Biochemist: The target is a TraR/DksA family transcriptional regulator from Gammaproteobacteria, and the binder is a nanobody. The site is chemically mixed: basic R19 and R20, greasy A23, I24, V48, L49 and L52, acidic D35, E44, D47 and E55, and a polar loop at Q39 to T41. One surface has to answer all of that. Numbering is sequential along each chain.

Target sequence: MDTKQIKNKLLAQRAELLRRVAAIKADFAQGKPADFSEQTTESENDDVLRSLRLEAETEIRQINRALEQIDAGEYGTCERCGDAIPAGRLEAIPEATLCTRCA
Starting nanobody: QVQLQESGGGLVQSGGSLRLSCAASRNISSILFVGWYRQAPGNQRELVASIFRSGSTDYVDSVKGRFTISRDIAENTVYLQMNSLNPEDTAVYYCKGISFESGRFKTYWGKGTQVTVSS

Co-folded model of the target and the binder:
């Protein structure tokens, strides 16, 4: 697996996640609707959006860690135990920095 | 465009179990969030259980330990396993999906499935 191709994939994933975070931040900056005709509470909708932002931010941090490993020449090595991360795991989760046992 | 359809509702005695299904018309891997909501007569819909694309799940306190949300990516389906049902669980159950497409969040609702728990 070419590390340049992996790096480009990770950068594209990060760009998409940053767009999601920006969209959530823009939604909160506009304020909440005053209309309560919706069939769910506004606080439940806000909690879901906060969770989506946290999920995206967590993925961004994982991608940044993987990019650091690529730049250091250490991509594919488990940060906890030092074993090689299985190729199938890296193909499915390019941002993985832990092997299956340590994850 | 995603269409969601619920199934698996019905009448069950107190203490019984039901498994609800939320089938998506397209690839569920593009859906960031799937939540099960319920609405009893005279009440607003409330979030009961949720699953994010990462696999992370969350539950309202009243169903913790009794309900389990799960998904099958190959079948494009999210499930809600409901055990130890009691009459207070009686409601119409809806699934909601959220995707992020073309720079915008899109929300999808199913039409609902009735769950009735008899004492």

Structural biologist: The structures are computed, and the outcomes we discuss are predicted interface scores, not measured affinities. In the starting model, CDR1 residues L32 and F33 cover target R20 and V48. In CDR2, F52 lies on S51, L52 and E55. In CDR3, F100 spans E16, R19, R20 and A23.

Biochemist: First step: S56N in CDR2 with G103E in CDR3. Judge the pair: does predicted binding drop?

Structural biologist: No, it is predicted to hold steady, so the reference stays. S56 makes only slight contact with target E55, while N56 hydrogen-bonds to it. G103 grazes A23, while E103 forms a salt bridge with R19. The contacts don't explain why these apparent gains add nothing.

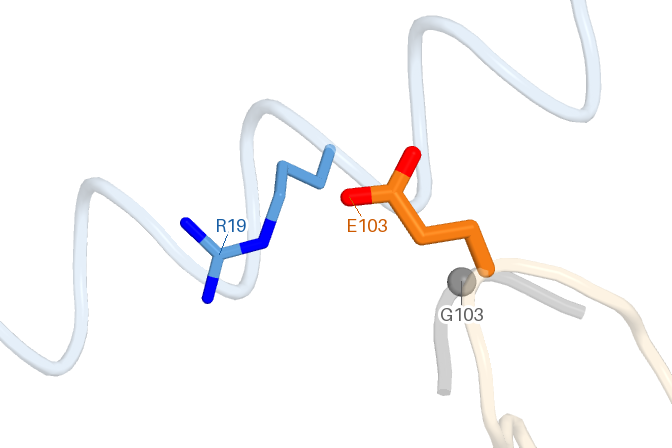
Close-up of G103E beside target R19, with the old side chain gray, the new one orange and the target blue. Only one of the repeated predictions is pictured each time, with dashes for its possible hydrogen bonds; the text counts only contacts that most of the models share.

Biochemist: Next, two CDR1 changes, L32K and F33L. Affinity-enhancing, reducing or neutral?

Structural biologist: Affinity-reducing by prediction, and strongly; the reference is kept. L32 rests on target R20 and F33 on V48, but the variant has no reliable pose to compare. K32 would bring positive charge towards R20, a possible reason, though F33L may contribute.

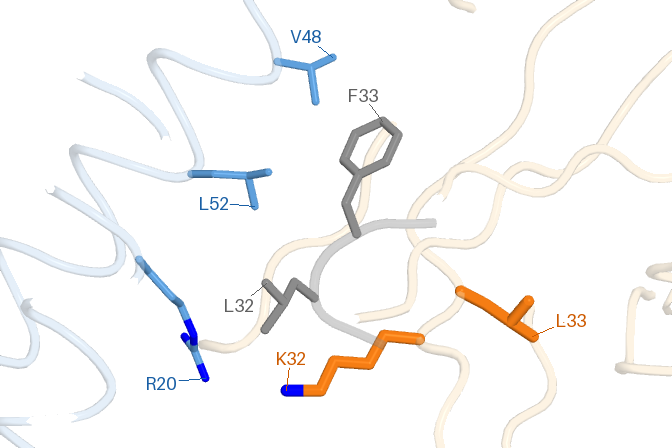
Close-up of L32K and F33L, laid onto the earlier design's pose, with target R20, V48 and L52.

Biochemist: Now R53S in CDR2 and F100Y in CDR3. If these were the only differences from the reference, would predicted binding remain the same?

Structural biologist: Yes, about the same, and the reference stands. R53 sits near target R20, a like charge; S53 has no steady contact. Y100 keeps R20 and A23 but loses E16 and R19. The pose shifts, bringing I98 to V48, F105 to L49 and T107 into a hydrogen bond with N45. Tyrosine is still aromatic, which may be why it is tolerated.

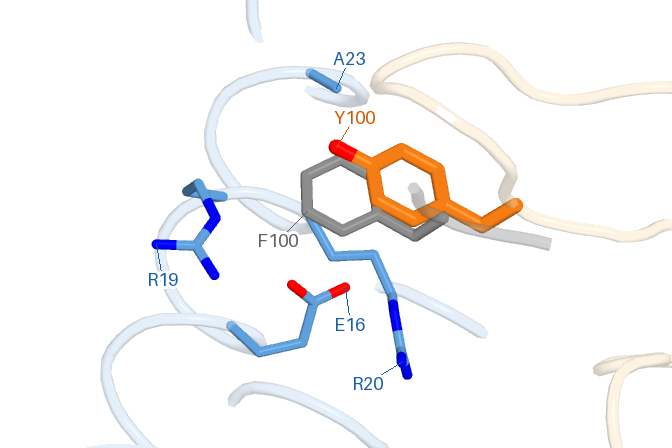
Close-up of F100Y with target E16, R19, R20 and A23.

Biochemist: Then F33G, K96R and I98V together. Would swapping them in improve our predicted hit?

Structural biologist: No, it's a lateral change on the predictions, and it isn't carried forward. G33 gives up V48, and R96 loses K96's hydrogen bond to target N45. V98 moves from L52 to V48, while L32 gains L52 and F105 gains L49. The new greasy contacts may offset the losses.

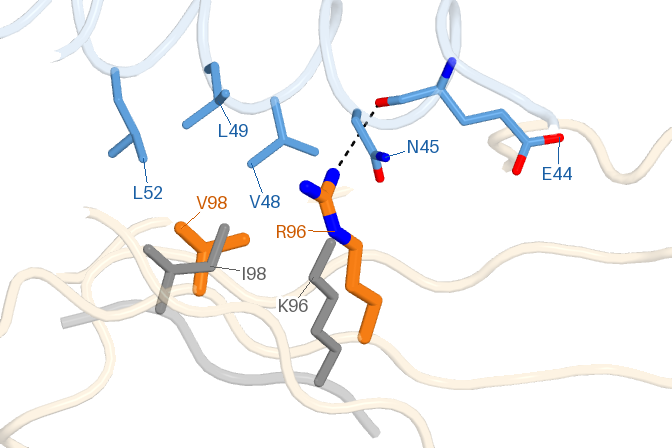
Close-up of K96R and I98V with target E44, N45, V48, L49 and L52.

Biochemist: Next step: F33M, F100I and G103S. Does predicted binding drop?

Structural biologist: Yes, by a large margin, so the reference is unchanged. F33 had covered V48, F100 had spanned E16 to A23, and G103 had grazed A23. The variant's pose can't be trusted. Losing the aromatic ring at 100 may matter, but three changes arrive together.

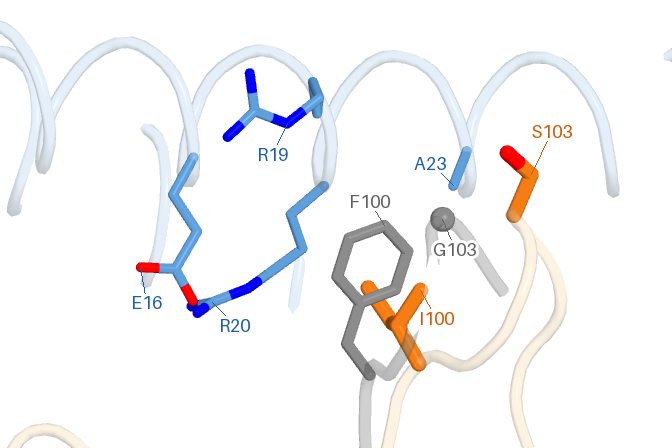
Close-up of F100I and G103S with target E16, R19, R20 and A23.

Biochemist: L32F, F33G and F105L: how would you categorise this trio?

Structural biologist: Affinity-reducing, by a plain predicted margin; the reference stays. F32 holds R20 and adds L52, while G33 keeps only slight contact with V48 and L52. L105 trades A23 and I24 for D27 and L49. F52, S56 and I98 pick up V48, E55 and L49, but the pose shifts: K96 loses N45, and F100 loses E16 and R19. Those losses may outweigh the gains.

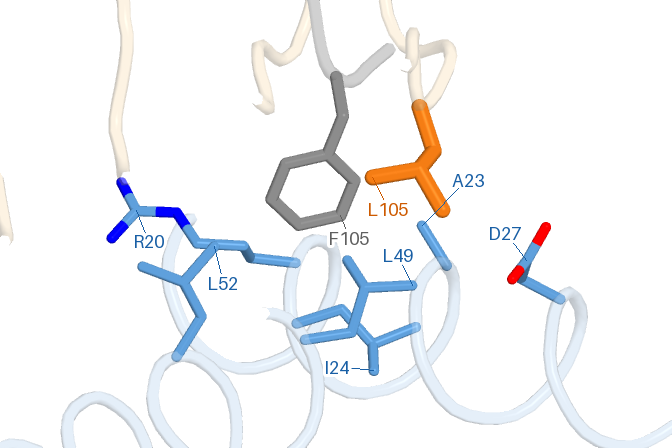
Close-up of F105L with target R20, A23, I24, D27, L49 and L52.

Biochemist: Two tyrosines now, L32Y and R53Y. Would predicted binding remain the same as the reference's?

Structural biologist: Yes, roughly, so nothing is carried forward. Y32 touches R20 and L52. Y53 replaces R53's like charge near R20 with hydrogen bonds to R20 and E59, plus packing on L52. I98 gains V48, but F100 loses E16. The contacts alone don't show why the balance comes out level.

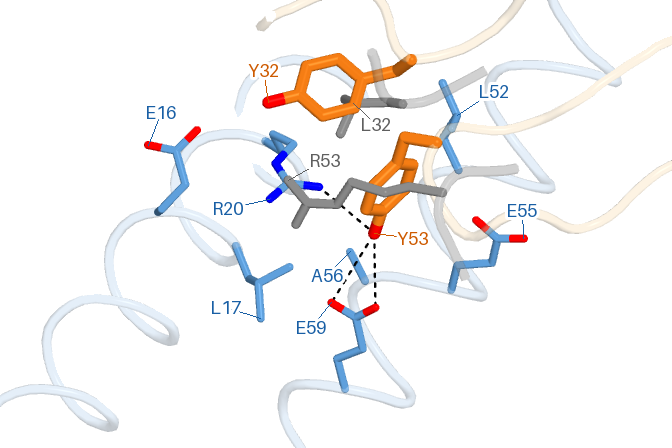
Close-up of R53Y and L32Y with target E16, L17, R20, L52, E55, A56 and E59.

Biochemist: L32I with F52M. Would that swap improve the predicted hit?

Structural biologist: No, it's a predicted setback, of plain size, and the reference holds. L32 had covered R20, and F52 had covered S51, L52 and E55. Both replacements are still greasy, and the pose is unreliable, so the contacts offer no explanation.

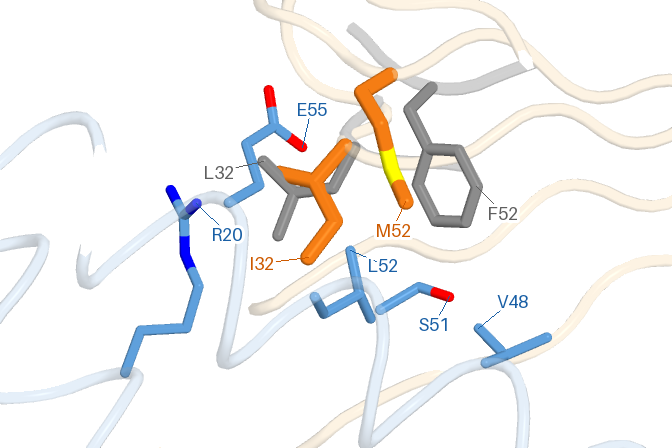
Close-up of F52M and L32I with target R20, V48, S51, L52 and E55.

Biochemist: Now F33L, R53E and S54K. Does predicted binding drop?

Structural biologist: Yes, plainly, and the reference stays. L33 moves from V48 to L52. E53 turns a like-charge clash with R20 into a salt bridge, and K54 swaps S54's hydrogen bond to E55 for salt bridges with E59 and E95. I98 and F105 also gain V48 and L49. The charges match, so the contacts don't account for the drop.

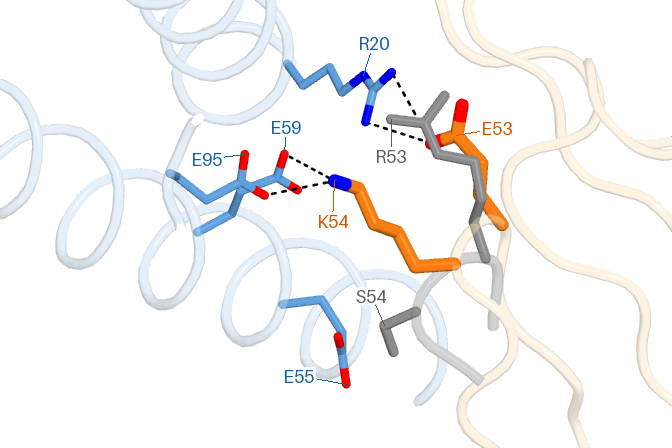
Close-up of S54K and R53E with target R20, E55, E59 and E95.

Biochemist: S54A with F100N: enhancing, reducing or neutral?

Structural biologist: Affinity-reducing, with a large predicted loss, so it is set aside. S54 hydrogen-bonds to E55, which an alanine side chain cannot do. N100 puts a small polar group where an aromatic one met R19, R20 and A23. Either could hurt; the pose is too uncertain to separate them.

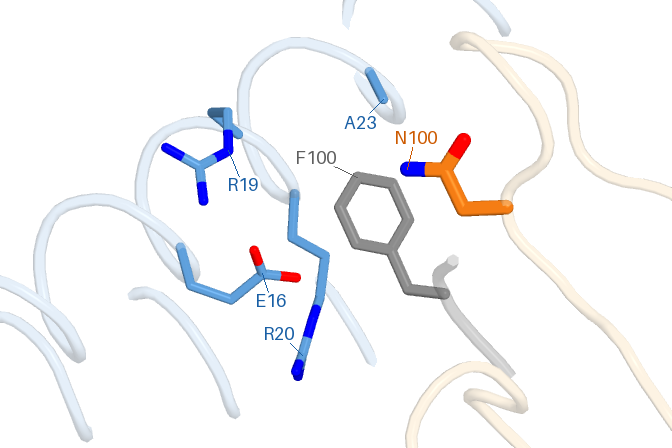
Close-up of F100N with target E16, R19, R20 and A23.

Biochemist: F52K, K96R and T107S. If they were the only differences from the reference, would predicted binding remain the same?

Structural biologist: No, it is predicted to increase, and this variant becomes the reference. K52 keeps S51 and E55 but leaves L52. R96 hydrogen-bonds to N45 and to the backbone of F36, and S107 settles on F36. Q44 gains T41 and W109 gains Q39, while F105 loses A23. Lysine's positive charge suits acidic E55, a likely contribution, though the trio can't be divided.

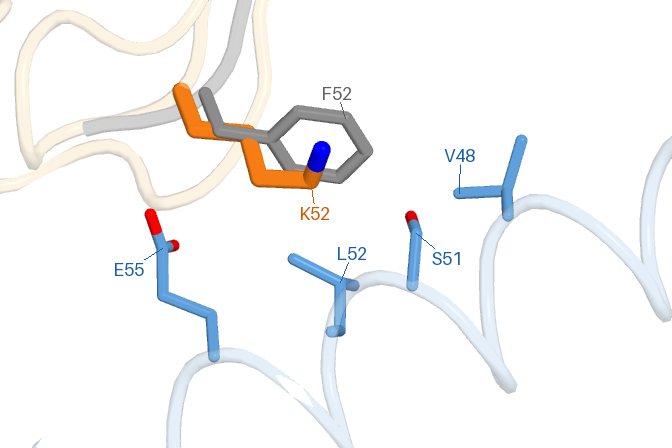
Close-up of F52K with target V48, S51, L52 and E55.

Biochemist: From that reference, F100I, F105Y and S107L. Would the swap improve the predicted hit?

Structural biologist: No, a severe setback by prediction; the reference stays. I100 keeps R20 and A23 but loses E16 and R19. Y105 drops R20, F36 and L52 while touching A23 and D27, and L107 remains on F36. F33 gains L52 and K52 bonds to S51, but Q44 loses T41. Isoleucine lacks phenylalanine's flat ring, which may explain part of it.

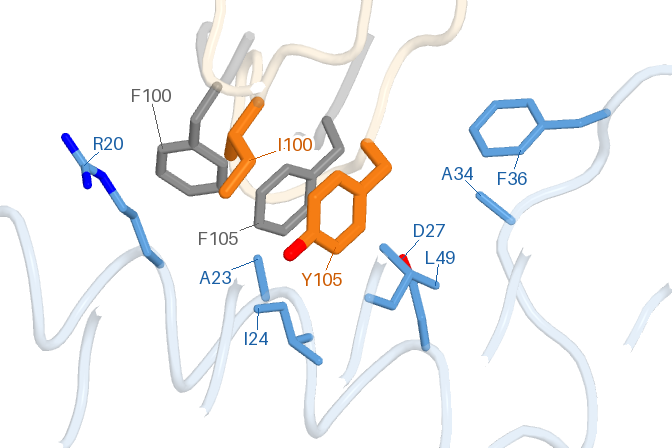
Close-up of F105Y and F100I with target R20, A23, I24, D27, A34, F36 and L49.

Biochemist: F33H, D58K and I98V next. Does predicted binding drop?

Structural biologist: No, it climbs in the predictions, and the trio joins the reference. H33 stays on V48, and V98 stays on F36, where I98 sits in this reference. D58 had no steady contact; K58 comes just within reach of D47. L32 gains L52, Y37 and K52 gain hydrogen bonds to E44 and S51, and Q44 loses T41. A positive charge suits the area near D47 better than a negative one, a plausible part of the gain.

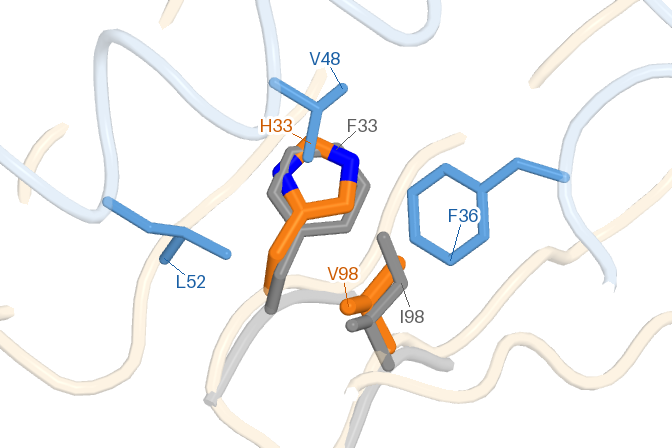
Close-up of I98V and F33H with target F36, V48 and L52.

Biochemist: L32P, V98W and F100L on top of that. Which category?

Structural biologist: Affinity-reducing, with a large predicted drop, so the reference is kept. P32 loses L52, W98 leaves F36 for N45, V48 and L49, and L100 retains only R19. H33 gains L52 and Y37 gains T40, but R45, L47 and K52 lose contacts with T40, E44 and L52. Leucine is greasy but not aromatic, perhaps one reason among several.

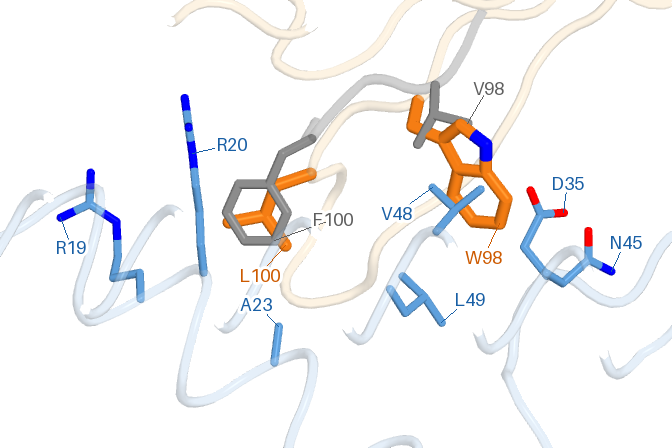
Close-up of F100L and V98W with target R19, R20, A23, D35, N45, V48 and L49.

Biochemist: F100K and S107H. Would predicted binding remain the same?

Structural biologist: No, it is expected to decrease sharply, and the reference stands. K100 retains only a slight touch on A23. H107 leaves F36 for L49 and a hydrogen bond to N45. The pose shifts, costing L32 its contact with R20 and Y37 its contacts with E44. Lysine's charge probably sits badly near R19 and R20.

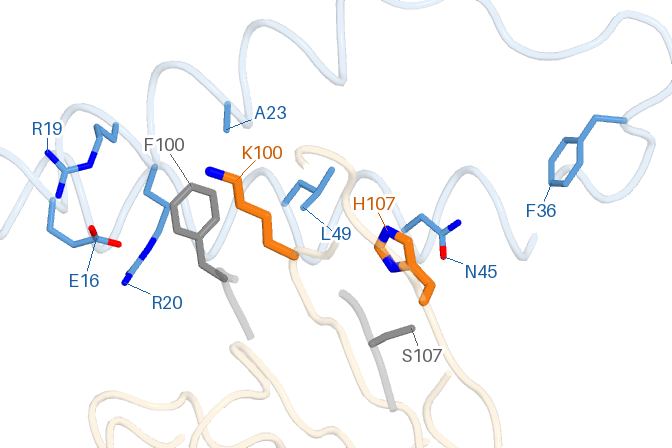
Close-up of F100K and S107H with target E16, R19, R20, A23, F36, N45 and L49.

Biochemist: S56R with F105L. Would this swap improve the predicted hit?

Structural biologist: Yes, a predicted improvement, and it becomes the reference. S56 had only grazed E55; R56 forms a salt bridge with it. L105 keeps I24 and F36 but gives up R20, L49 and L52. Q44 regains T41, K58 now pairs with D47, and R96 bonds to the backbone of F36, while K52 stops packing on S51. The opposite charge at E55 is a likely help, though F105L comes with it.

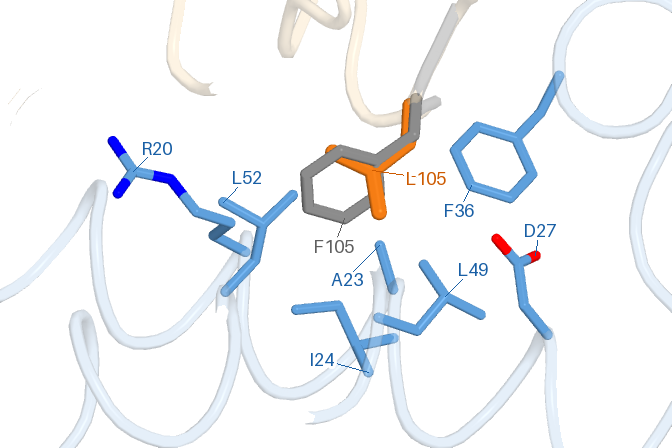
Close-up of F105L with target R20, A23, I24, D27, F36, L49 and L52.

Biochemist: And L32D, G103R and R104I. Does predicted binding drop?

Structural biologist: Yes, heavily, so the reference remains. L32 had covered R20 and L52, G103 had grazed A23, and R104 had paired with D35. I104 has no charge to offer D35, a possible cause, but the pose is unreliable and the changes come together.

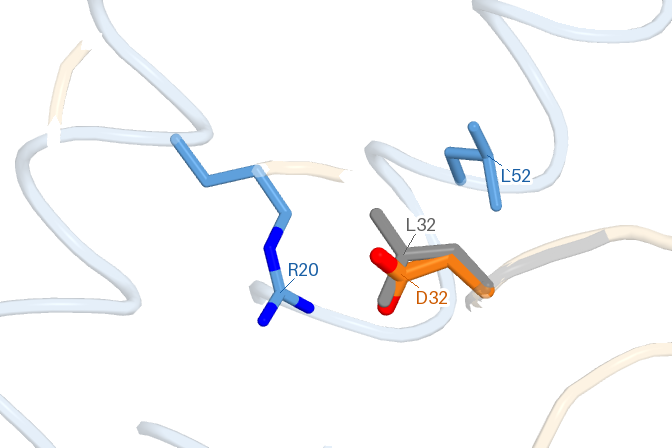
Close-up of L32D, laid onto the earlier design's pose, with target R20 and L52.

Biochemist: So where does that leave us?

Structural biologist: The best design is the S56R and F105L variant, which also carries F52K, K96R, T107S, F33H, D58K and I98V. It is predicted to be far better than the start, with a confidently modelled interface.

Final nanobody: QVQLQESGGGLVQSGGSLRLSCAASRNISSILHVGWYRQAPGNQRELVASIKRSGRTKYVDSVKGRFTISRDIAENTVYLQMNSLNPEDTAVYYCRGVSFESGRLKSYWGKGTQVTVSS

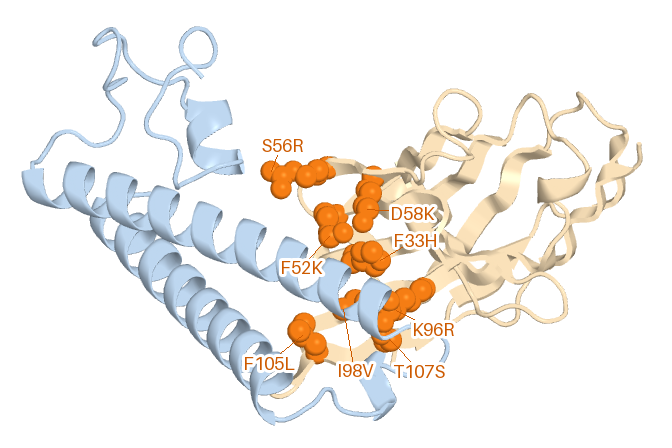
The whole final complex, target pale blue and binder pale orange, with side chains that differ from the start as orange spheres.

Biochemist: What does this target want from a binder?

Structural biologist: The predictions favor an aromatic side chain at 100, against R19, R20 and A23. Tyrosine is tolerated there, while every set containing I, N, L or K falls far behind. They favor L32 over R20 and L52; Y32 appears in a level pair, but K, D and P appear only in heavy losses.

In CDR2, they favor basic K52, R56 and K58 facing E55 and D47, with S54 bonding to E55. In CDR3, R96 reaches N45 and the F36 backbone, R104 pairs with D35, and compact V98, L105 and S107 gather around F36. H33 covers V48, and framework Y37 and R45 hold E44, Q39 and T40.

Avoid positive charge at 32 or 100, beside R19 and R20, and be wary of bulk at 98 or 107. Don't count on extra salt bridges alone: E103 arrives in a level pair, and E53 with K54 in a losing trio. Most changes came in groups, so these are leanings to test one at a time.